Engineer: The surface this antibody Fv covers is a patch of loops and short strands on a DUF2577 domain-containing protein from Oscillospiraceae, with a helix alongside.

The target sequence is MSRWAVEMAEALRGDGSGGADGSWRFATVNTASPLTIKAHDQVISKYLYKSASLSLQAGDEVLVYETGVAFYIIAKVVPV

The starting design is VH: QVQLQQSDAELVKPGASVKISCKASGYTLTSDFMHWAKQKPEQGLEWIGYINIDNGRTKYNEKFKGKATLTADKSSSTAYMQLNSLTSEDSAVYFCKRFYRDHWGQGTTLTVSS VL: DIQMTQSPASLSVSVGETVTITCRASENIYNFLAWYQQKQGKSPQLLVYAAKKLDDGVPSRFSGSGSGTQYSLKINSLQSEDFGSYYCQHNLNTTLTFGGGTRLEIK

This is the structural model for those sequences.
């Protein structure tokens, strides 16, 4: 199991109550280095986590799972 | 630029309930999580729980289930924590903190005395 | 729940010294760890998140390190404004737990 998948599973395990307590949302990568994302007209710069293999650039659209403790960047979304 | 203003200190009797408020000023608090923490005098911090401002969903430290109830009023940008069945063990400073940025309220001192 | 054991509980040091505060988690927390500073009578302030990343505006004399179950906060060349209390907190999951705290006092 990849490290990202392990970390995501661990982050969700503490709930125990029959469902994730977070929300799914789209966000835009604001800066790539250091990594920040823009959500709700706010720049989020802390508690961001992603797969080590996920490569992001400013302007990328991303799917994010957001809890009260972290933002988990799950995937880059691109038009096809 | 967001400031979190908490309600004034409270002096209450055992068995009572209290409701502590935490109001965002400087902009409308529409999509964030409000965390709450307890700090007894000369002691460490204890996490109580958080509320999702957007949808009202809560998560509690098991120790505080039944003791604390978190609510929010999105239209007034205010989060609330109610503490029930107060005892001397509930005497503490209580802080609110938004999640998106490290902005803390100033703390609300609660004194429960017989 | 994940327990956080922080040491030392207190430390008396002089300006200019280097200190290390440690935090041990009861299980692997995968660098989901934050450090907070709290000055007397004030609210806590974030110093470090993700075990090693400095929050904006935090002086570079602060550094976080560690992995797995063992983490440290190091303060090089202590300044007078650094005295106060320090707390670690895991954020691996929503059961968030603080360490017991370290009071850093002037000698």

How should I read your answers?

Analyst: As predictions, since the structures and outcomes all come from computation and none from experiment. Numbering runs sequentially along each chain. Binder residues are marked heavy or light, and all others are the target's. Each variant is compared with the incumbent, the best design so far.

Engineer: Light F32, in CDR-L1, rests against target Y49. Is the light F32N variant predicted to bind more strongly?

Analyst: Yes, it appears to, and it becomes the incumbent. The asparagine lies against target R3 instead, while heavy Y100 gains contacts with target K46 and Y47. A polar side chain may suit this partly charged edge.

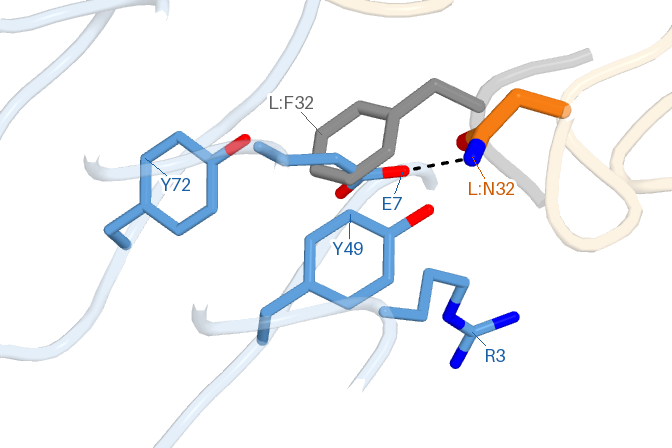
Light F32N beside target R3, E7, Y49 and Y72, with the old side chain gray, the new one orange and target residues blue. Dashes in these pictures mark polar contacts in a single prediction; the description keeps to bonds found in a majority of the models.

Engineer: Heavy Y27 grazes target Q42, light D55 forms a salt bridge with K46, and light N93 lies against E7 and E10. Would you expect heavy Y27L with light D55G/N93G to loosen the hold?

Analyst: Yes, the predicted hold loosens. The pose shifts, light G93 makes backbone hydrogen bonds to target T67 and Y72, and the other two positions lose contact. Heavy Y50 also lets go of D21. The lost salt bridge may matter, but the substitutions cannot be separated.

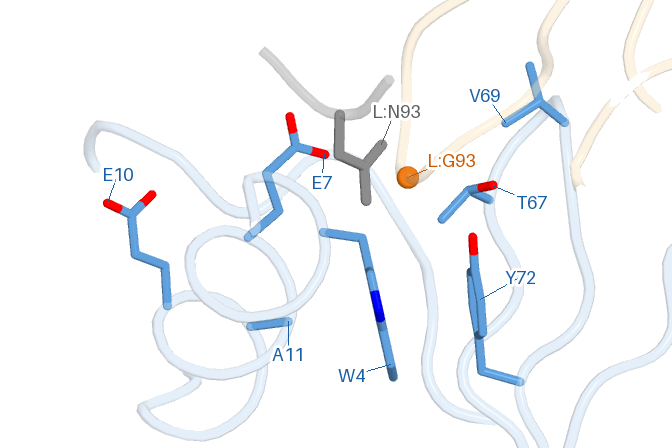
Light N93G with target E7, E10, T67 and Y72.

Engineer: Heavy F99, in CDR-H3, sits against target Y47, G68, V69, A70 and F71. If the incumbent acquires heavy F99L, which way would binding move?

Analyst: Downward, most likely. No reliable pose emerges, so there are no new contacts to read. Leucine is hydrophobic too, but probably cannot cover this patch as a broad, flat ring does.

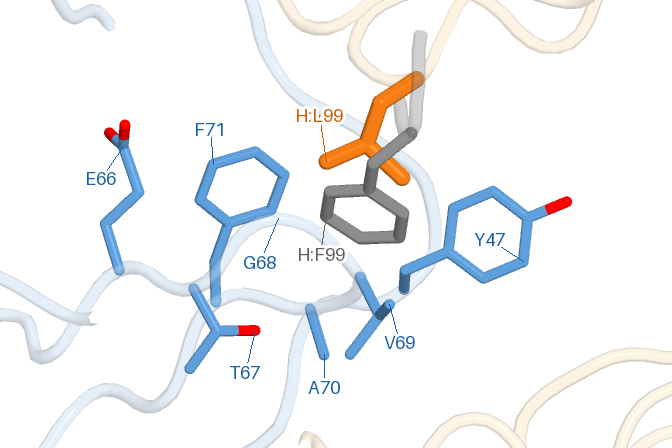
Heavy F99L with target Y47, G68, V69, A70 and F71.

Engineer: Would heavy F99T, at that same patch, make the binder better?

Analyst: Probably not; it looks worse, and again the model cannot place the binder with confidence. Threonine is smaller and more polar, which likewise suggests a need for the ring.

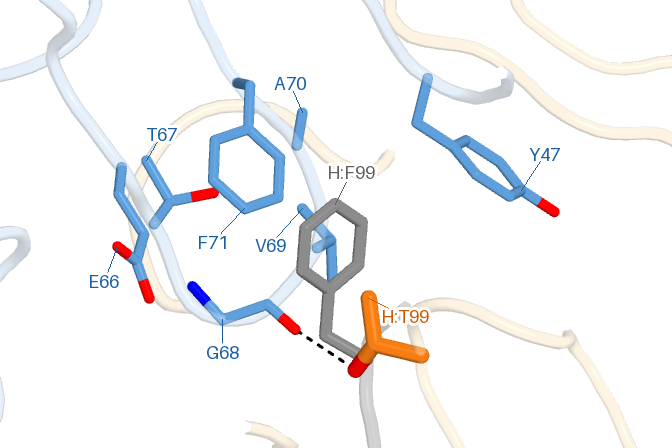
Heavy F99T with target Y47, G68, V69, A70 and F71.

Engineer: Light N32 now touches target R3. Is light N32R predicted to bind more strongly?

Analyst: Yes, it appears stronger and is carried forward. The arginine lies along target Y49 and hydrogen-bonds to Y72. Its long stem and polar tip probably let it both pack and bond here.

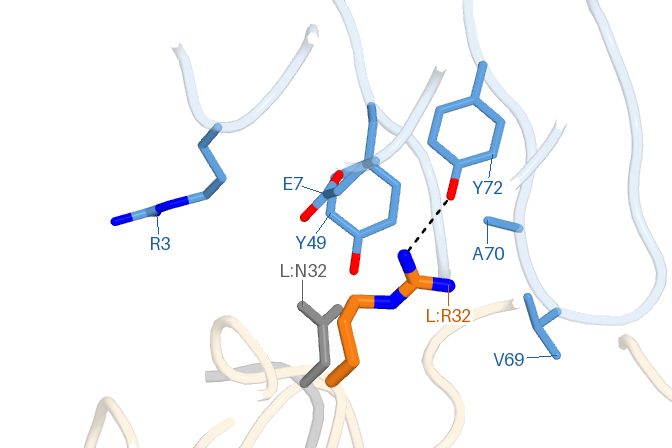
Light N32R with target R3, E7, Y49 and Y72.

Engineer: Heavy F33 covers target E66, T67 and G68, heavy F99 holds its hydrophobic patch, and light Y30 touches R3. Would you expect heavy F33Y/F99L with light Y30V to loosen the hold?

Analyst: Yes, greatly, in the prediction. Light V30 keeps R3, but heavy Y33 loses E66, heavy L99 misses A70 and F71, and heavy N52 loses its bonds to D21 and S23. Heavy F99L is the likeliest cause, since it also hurts alone.

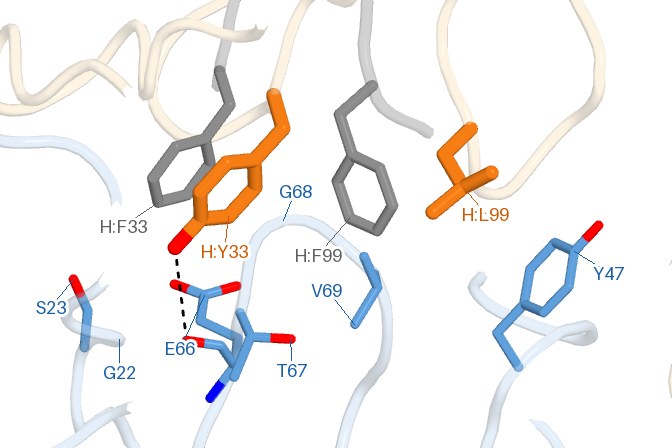
Heavy F99L and F33Y with target Y47, E66, T67, G68 and V69.

Engineer: Heavy S31, in CDR-H1, only brushes target R25, H40 and E66. Where would heavy S31K move binding?

Analyst: Probably nowhere, so the incumbent stays. The lysine packs against R25 and H40, but repulsion from the positive R25 may cancel that gain.

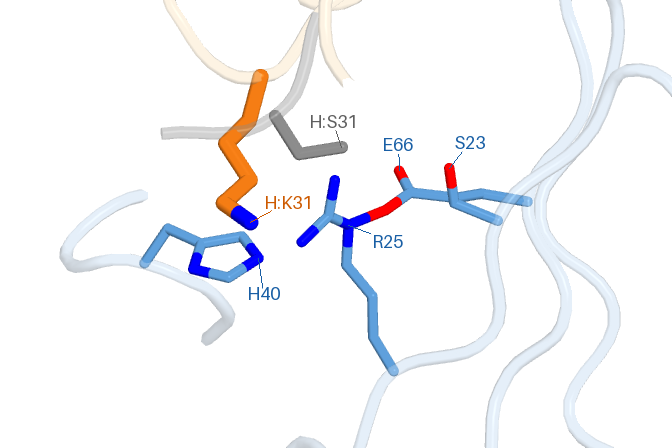
Heavy S31K with target R25, H40 and E66.

Engineer: Heavy F33 lies over target E66 to G68, light Y49 in the framework meets K46 and Y47, and light N93 touches E10. Would heavy F33S with light Y49W/N93D make the binder better?

Analyst: Probably not; it looks far worse. The pose moves, heavy S33 hardly reaches G68, and heavy Y50 and N52 lose contacts with D21. Light W49 keeps the same partners, and light D93 turns to R3. Removing the heavy-chain ring is a plausible cause, though it is not isolated.

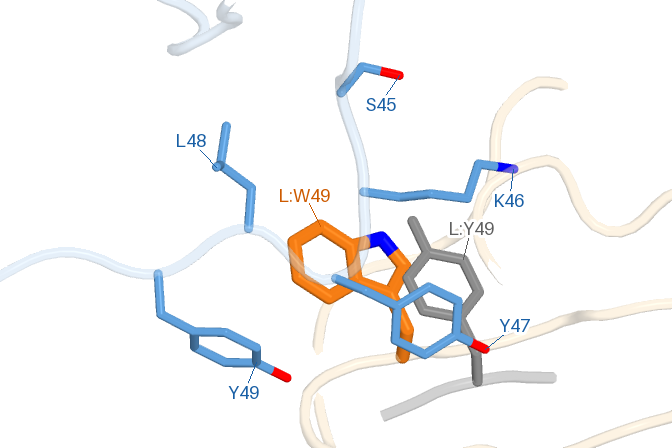
Light Y49W with target K46, Y47 and Y49.

Engineer: Heavy R98, in CDR-H3, just skims target Q42. Is heavy R98N predicted to bind more strongly?

Analyst: No, it appears comparable and is not kept. The asparagine makes no lasting contact. Heavy D102 picks up target K46 and Y47 while heavy Y100 loses some of its contacts there, perhaps an even trade.

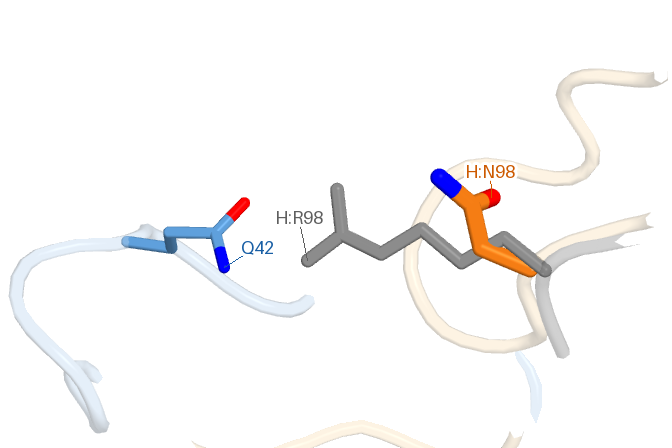
Heavy R98N with target Q42.

Engineer: Heavy Y100 packs against target I44, K46, Y47 and F71, and hydrogen-bonds to the backbone of S45 and K46. Would you expect heavy Y100F to loosen the hold?

Analyst: Yes, the modelled hold loosens. Phenylalanine keeps only I44 and F71, and light R32 loses its bond to Y72. The hydroxyl probably helps fasten the ring to that target loop.

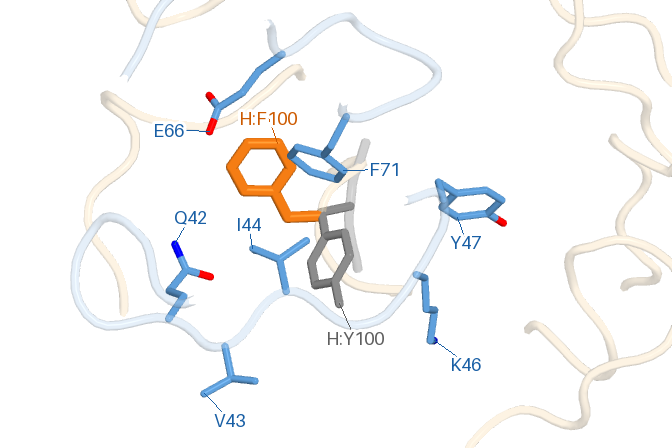
Heavy Y100F with target I44, K46, Y47 and F71.

Engineer: Heavy H35 bonds to the backbone of target G68, heavy Y50 bonds to D21 and lies against D21 and G68, and heavy F99 covers Y47 and G68 to F71. Which way would heavy H35Q/Y50L/F99L move binding?

Analyst: Sharply downward, most likely, with no dependable pose. All three contacts around G68 change together, so their shares are unknown, although heavy F99L is already unfavorable alone.

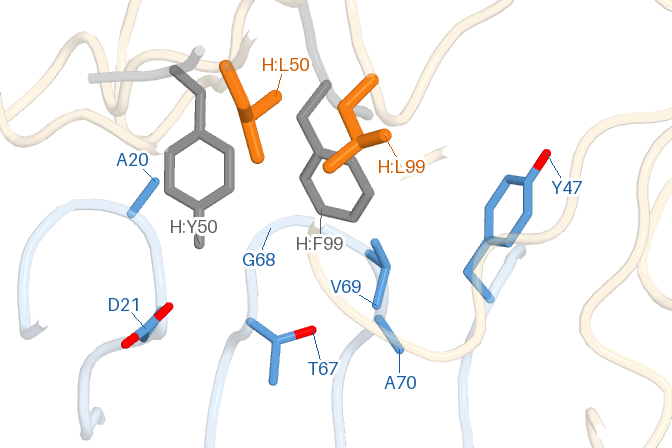
Heavy F99L and Y50L with target D21, Y47, G68 and V69.

Engineer: Heavy Y50, in CDR-H2, spans target D21 and G68. Would heavy Y50A alone make the binder better?

Analyst: Probably not; it looks far worse. Alanine reaches neither residue, and heavy F33 touching D21 does not compensate. The tyrosine seems to tie two target loops together through its ring and hydroxyl.

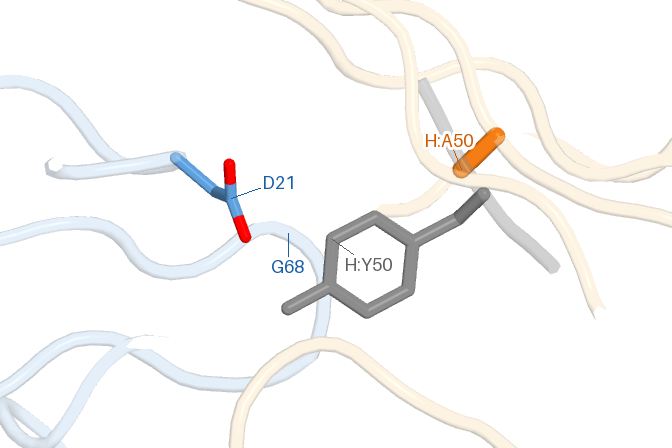
Heavy Y50A with target D21 and G68.

Engineer: Light Y30, in CDR-L1, leans on target R3. Is light Y30L predicted to bind more strongly?

Analyst: No, it appears comparable, so the incumbent stands. Leucine touches R3 as well, suggesting that this contact needs no aromatic ring.

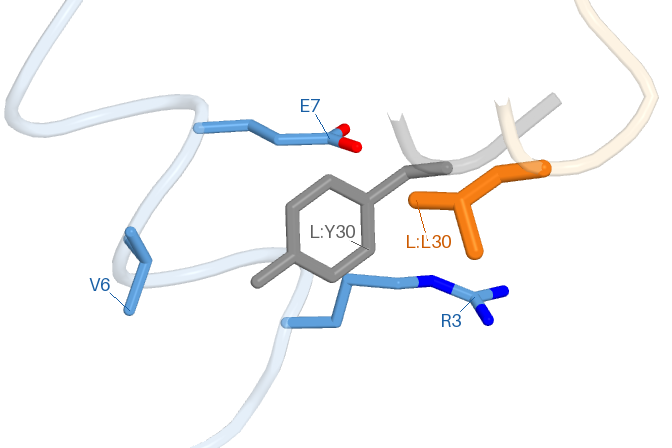
Light Y30L with target R3, V6 and E7.

Engineer: Heavy F33 covers target E66 to G68, heavy N52 bonds to S23 and the D21 backbone, and heavy R57 rests on D21. Would you expect heavy F33Y/N52R/R57F to loosen the hold?

Analyst: Yes, it is predicted to loosen. Heavy Y33 bonds to D21 and G22, heavy R52 bonds to the backbone of A20 and G22, and heavy F57 spreads over R13, G14 and G19 to D21. The heavy N52 bond to S23 is gone, but the contacts give no clear explanation. Touching more of a glycine-rich, probably flexible loop need not help.

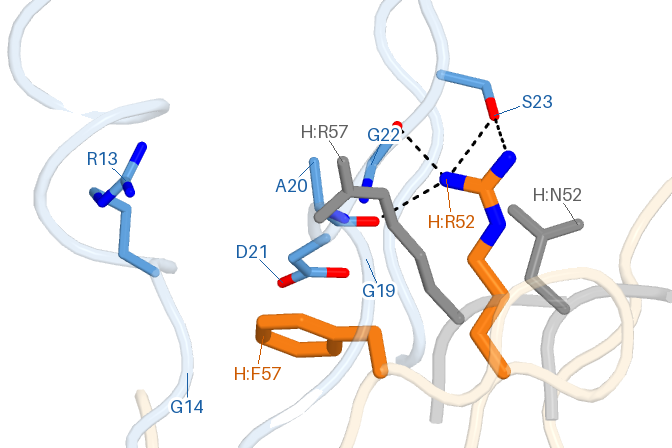
Heavy R57F and N52R with target R13, G19, A20, D21, G22 and S23.

Engineer: Heavy S31 sits at the fringe of target R25, H40 and E66. Where would heavy S31D move binding?

Analyst: Downward, most likely. It packs against R25 and H40 and makes a backbone hydrogen bond to R25, which does not explain the drop. Neither charge helps at this position.

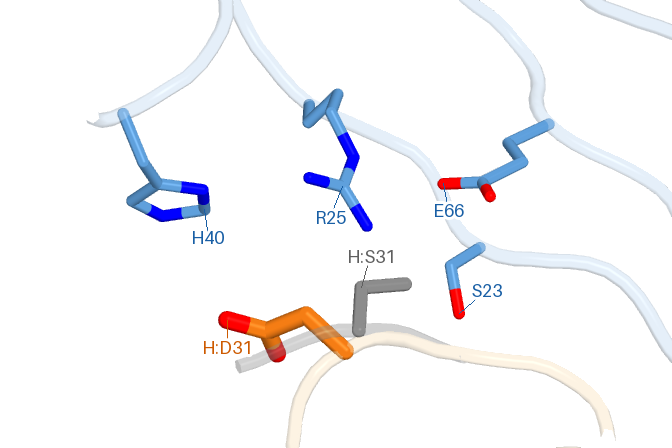
Heavy S31D with target R25, H40 and E66.

Engineer: Heavy D54, in CDR-H2, forms a salt bridge with target R25. Would heavy D54N make the binder better?

Analyst: Probably not; it looks worse. The neutral asparagine loses contact. The missing charge may contribute, but heavy D32 takes over the bridge to R25, so the cause is uncertain.

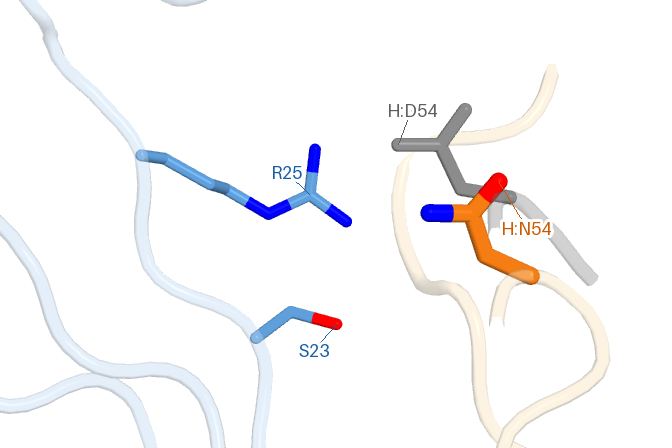
Heavy D54N with target S23 and R25.

Engineer: Heavy D54 pairs with target R25, heavy R101 grazes Q42, and light L92 has no stable contact. Is heavy D54G/R101D with light L92R predicted to bind more strongly?

Analyst: No, it appears comparable and is not adopted. None of the new residues holds a target contact, while heavy D32 gains a bond to S23. Either the heavy D54 salt bridge is dispensable or other changes offset its loss.

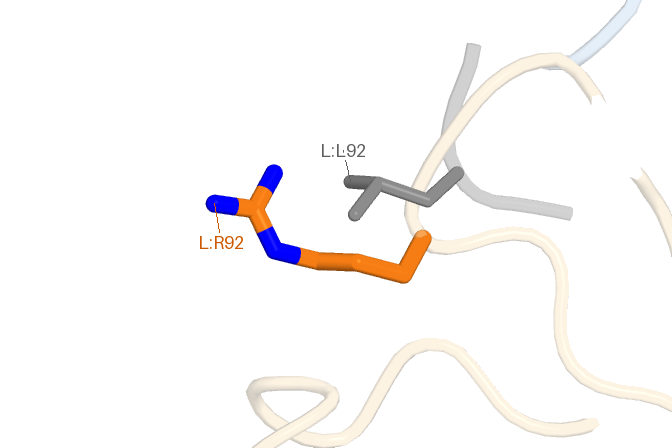
Light L92R, with no target residue near enough to draw.

Engineer: Heavy F33 lies over target E66 to G68, heavy R101 brushes Q42, and light Y30 touches R3. Would you expect heavy F33Y/R101D with light Y30V to loosen the hold?

Analyst: No, the predicted hold tightens, and this becomes the incumbent. Heavy Y33 keeps the packing and adds hydrogen bonds to S23 and the backbone of D21 and E66. Heavy D101 only skims K46, and light V30 keeps R3. The new hydroxyl is a plausible contributor, but no variant isolates it, and heavy F33Y also appears in two weaker combinations.

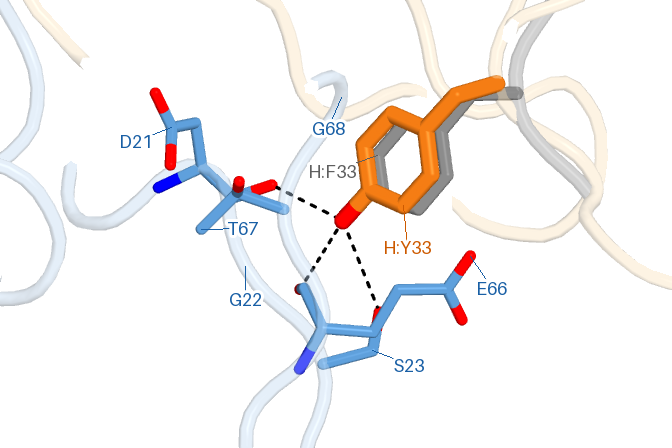
Heavy F33Y with target D21, S23, E66, T67 and G68.

Engineer: Which design is best overall?

Analyst: That one, carrying heavy F33Y/R101D and light Y30V/F32R. It is predicted to be far better than the start, with moderate confidence in its interface.

Its sequence is VH: QVQLQQSDAELVKPGASVKISCKASGYTLTSDYMHWAKQKPEQGLEWIGYINIDNGRTKYNEKFKGKATLTADKSSSTAYMQLNSLTSEDSAVYFCKRFYDDHWGQGTTLTVSS VL: DIQMTQSPASLSVSVGETVTITCRASENIVNRLAWYQQKQGKSPQLLVYAAKKLDDGVPSRFSGSGSGTQYSLKINSLQSEDFGSYYCQHNLNTTLTFGGGTRLEIK

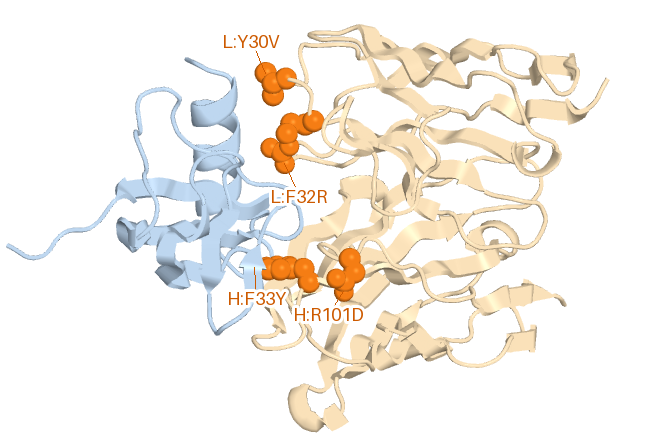
The whole final complex, with the target pale blue, the binder pale orange and side chains that differ from the start as orange spheres.

Engineer: So what does this target want from a binder?

Analyst: The predictions favor an aromatic core with hydrogen bonds around it. They want phenylalanine at heavy 99 over target Y47 and G68 to F71, tyrosine at heavy 50 between D21 and G68, and tyrosine at heavy 100 along I44 to Y47. The best design also has tyrosine at heavy 33 and retains the heavy H35 bond to G68.

At the edges, they favor arginine at light 32, which in the final model reaches target E7, Y49 and Y72, with acidic light D55 and heavy D102 facing K46. Light 30 and heavy 98 seem tolerant.

They disfavor shrinking the core rings, removing the heavy Y100 hydroxyl, and the substitutions heavy S31D and D54N. Extra contacts at the rim are no guarantee of stronger predicted binding.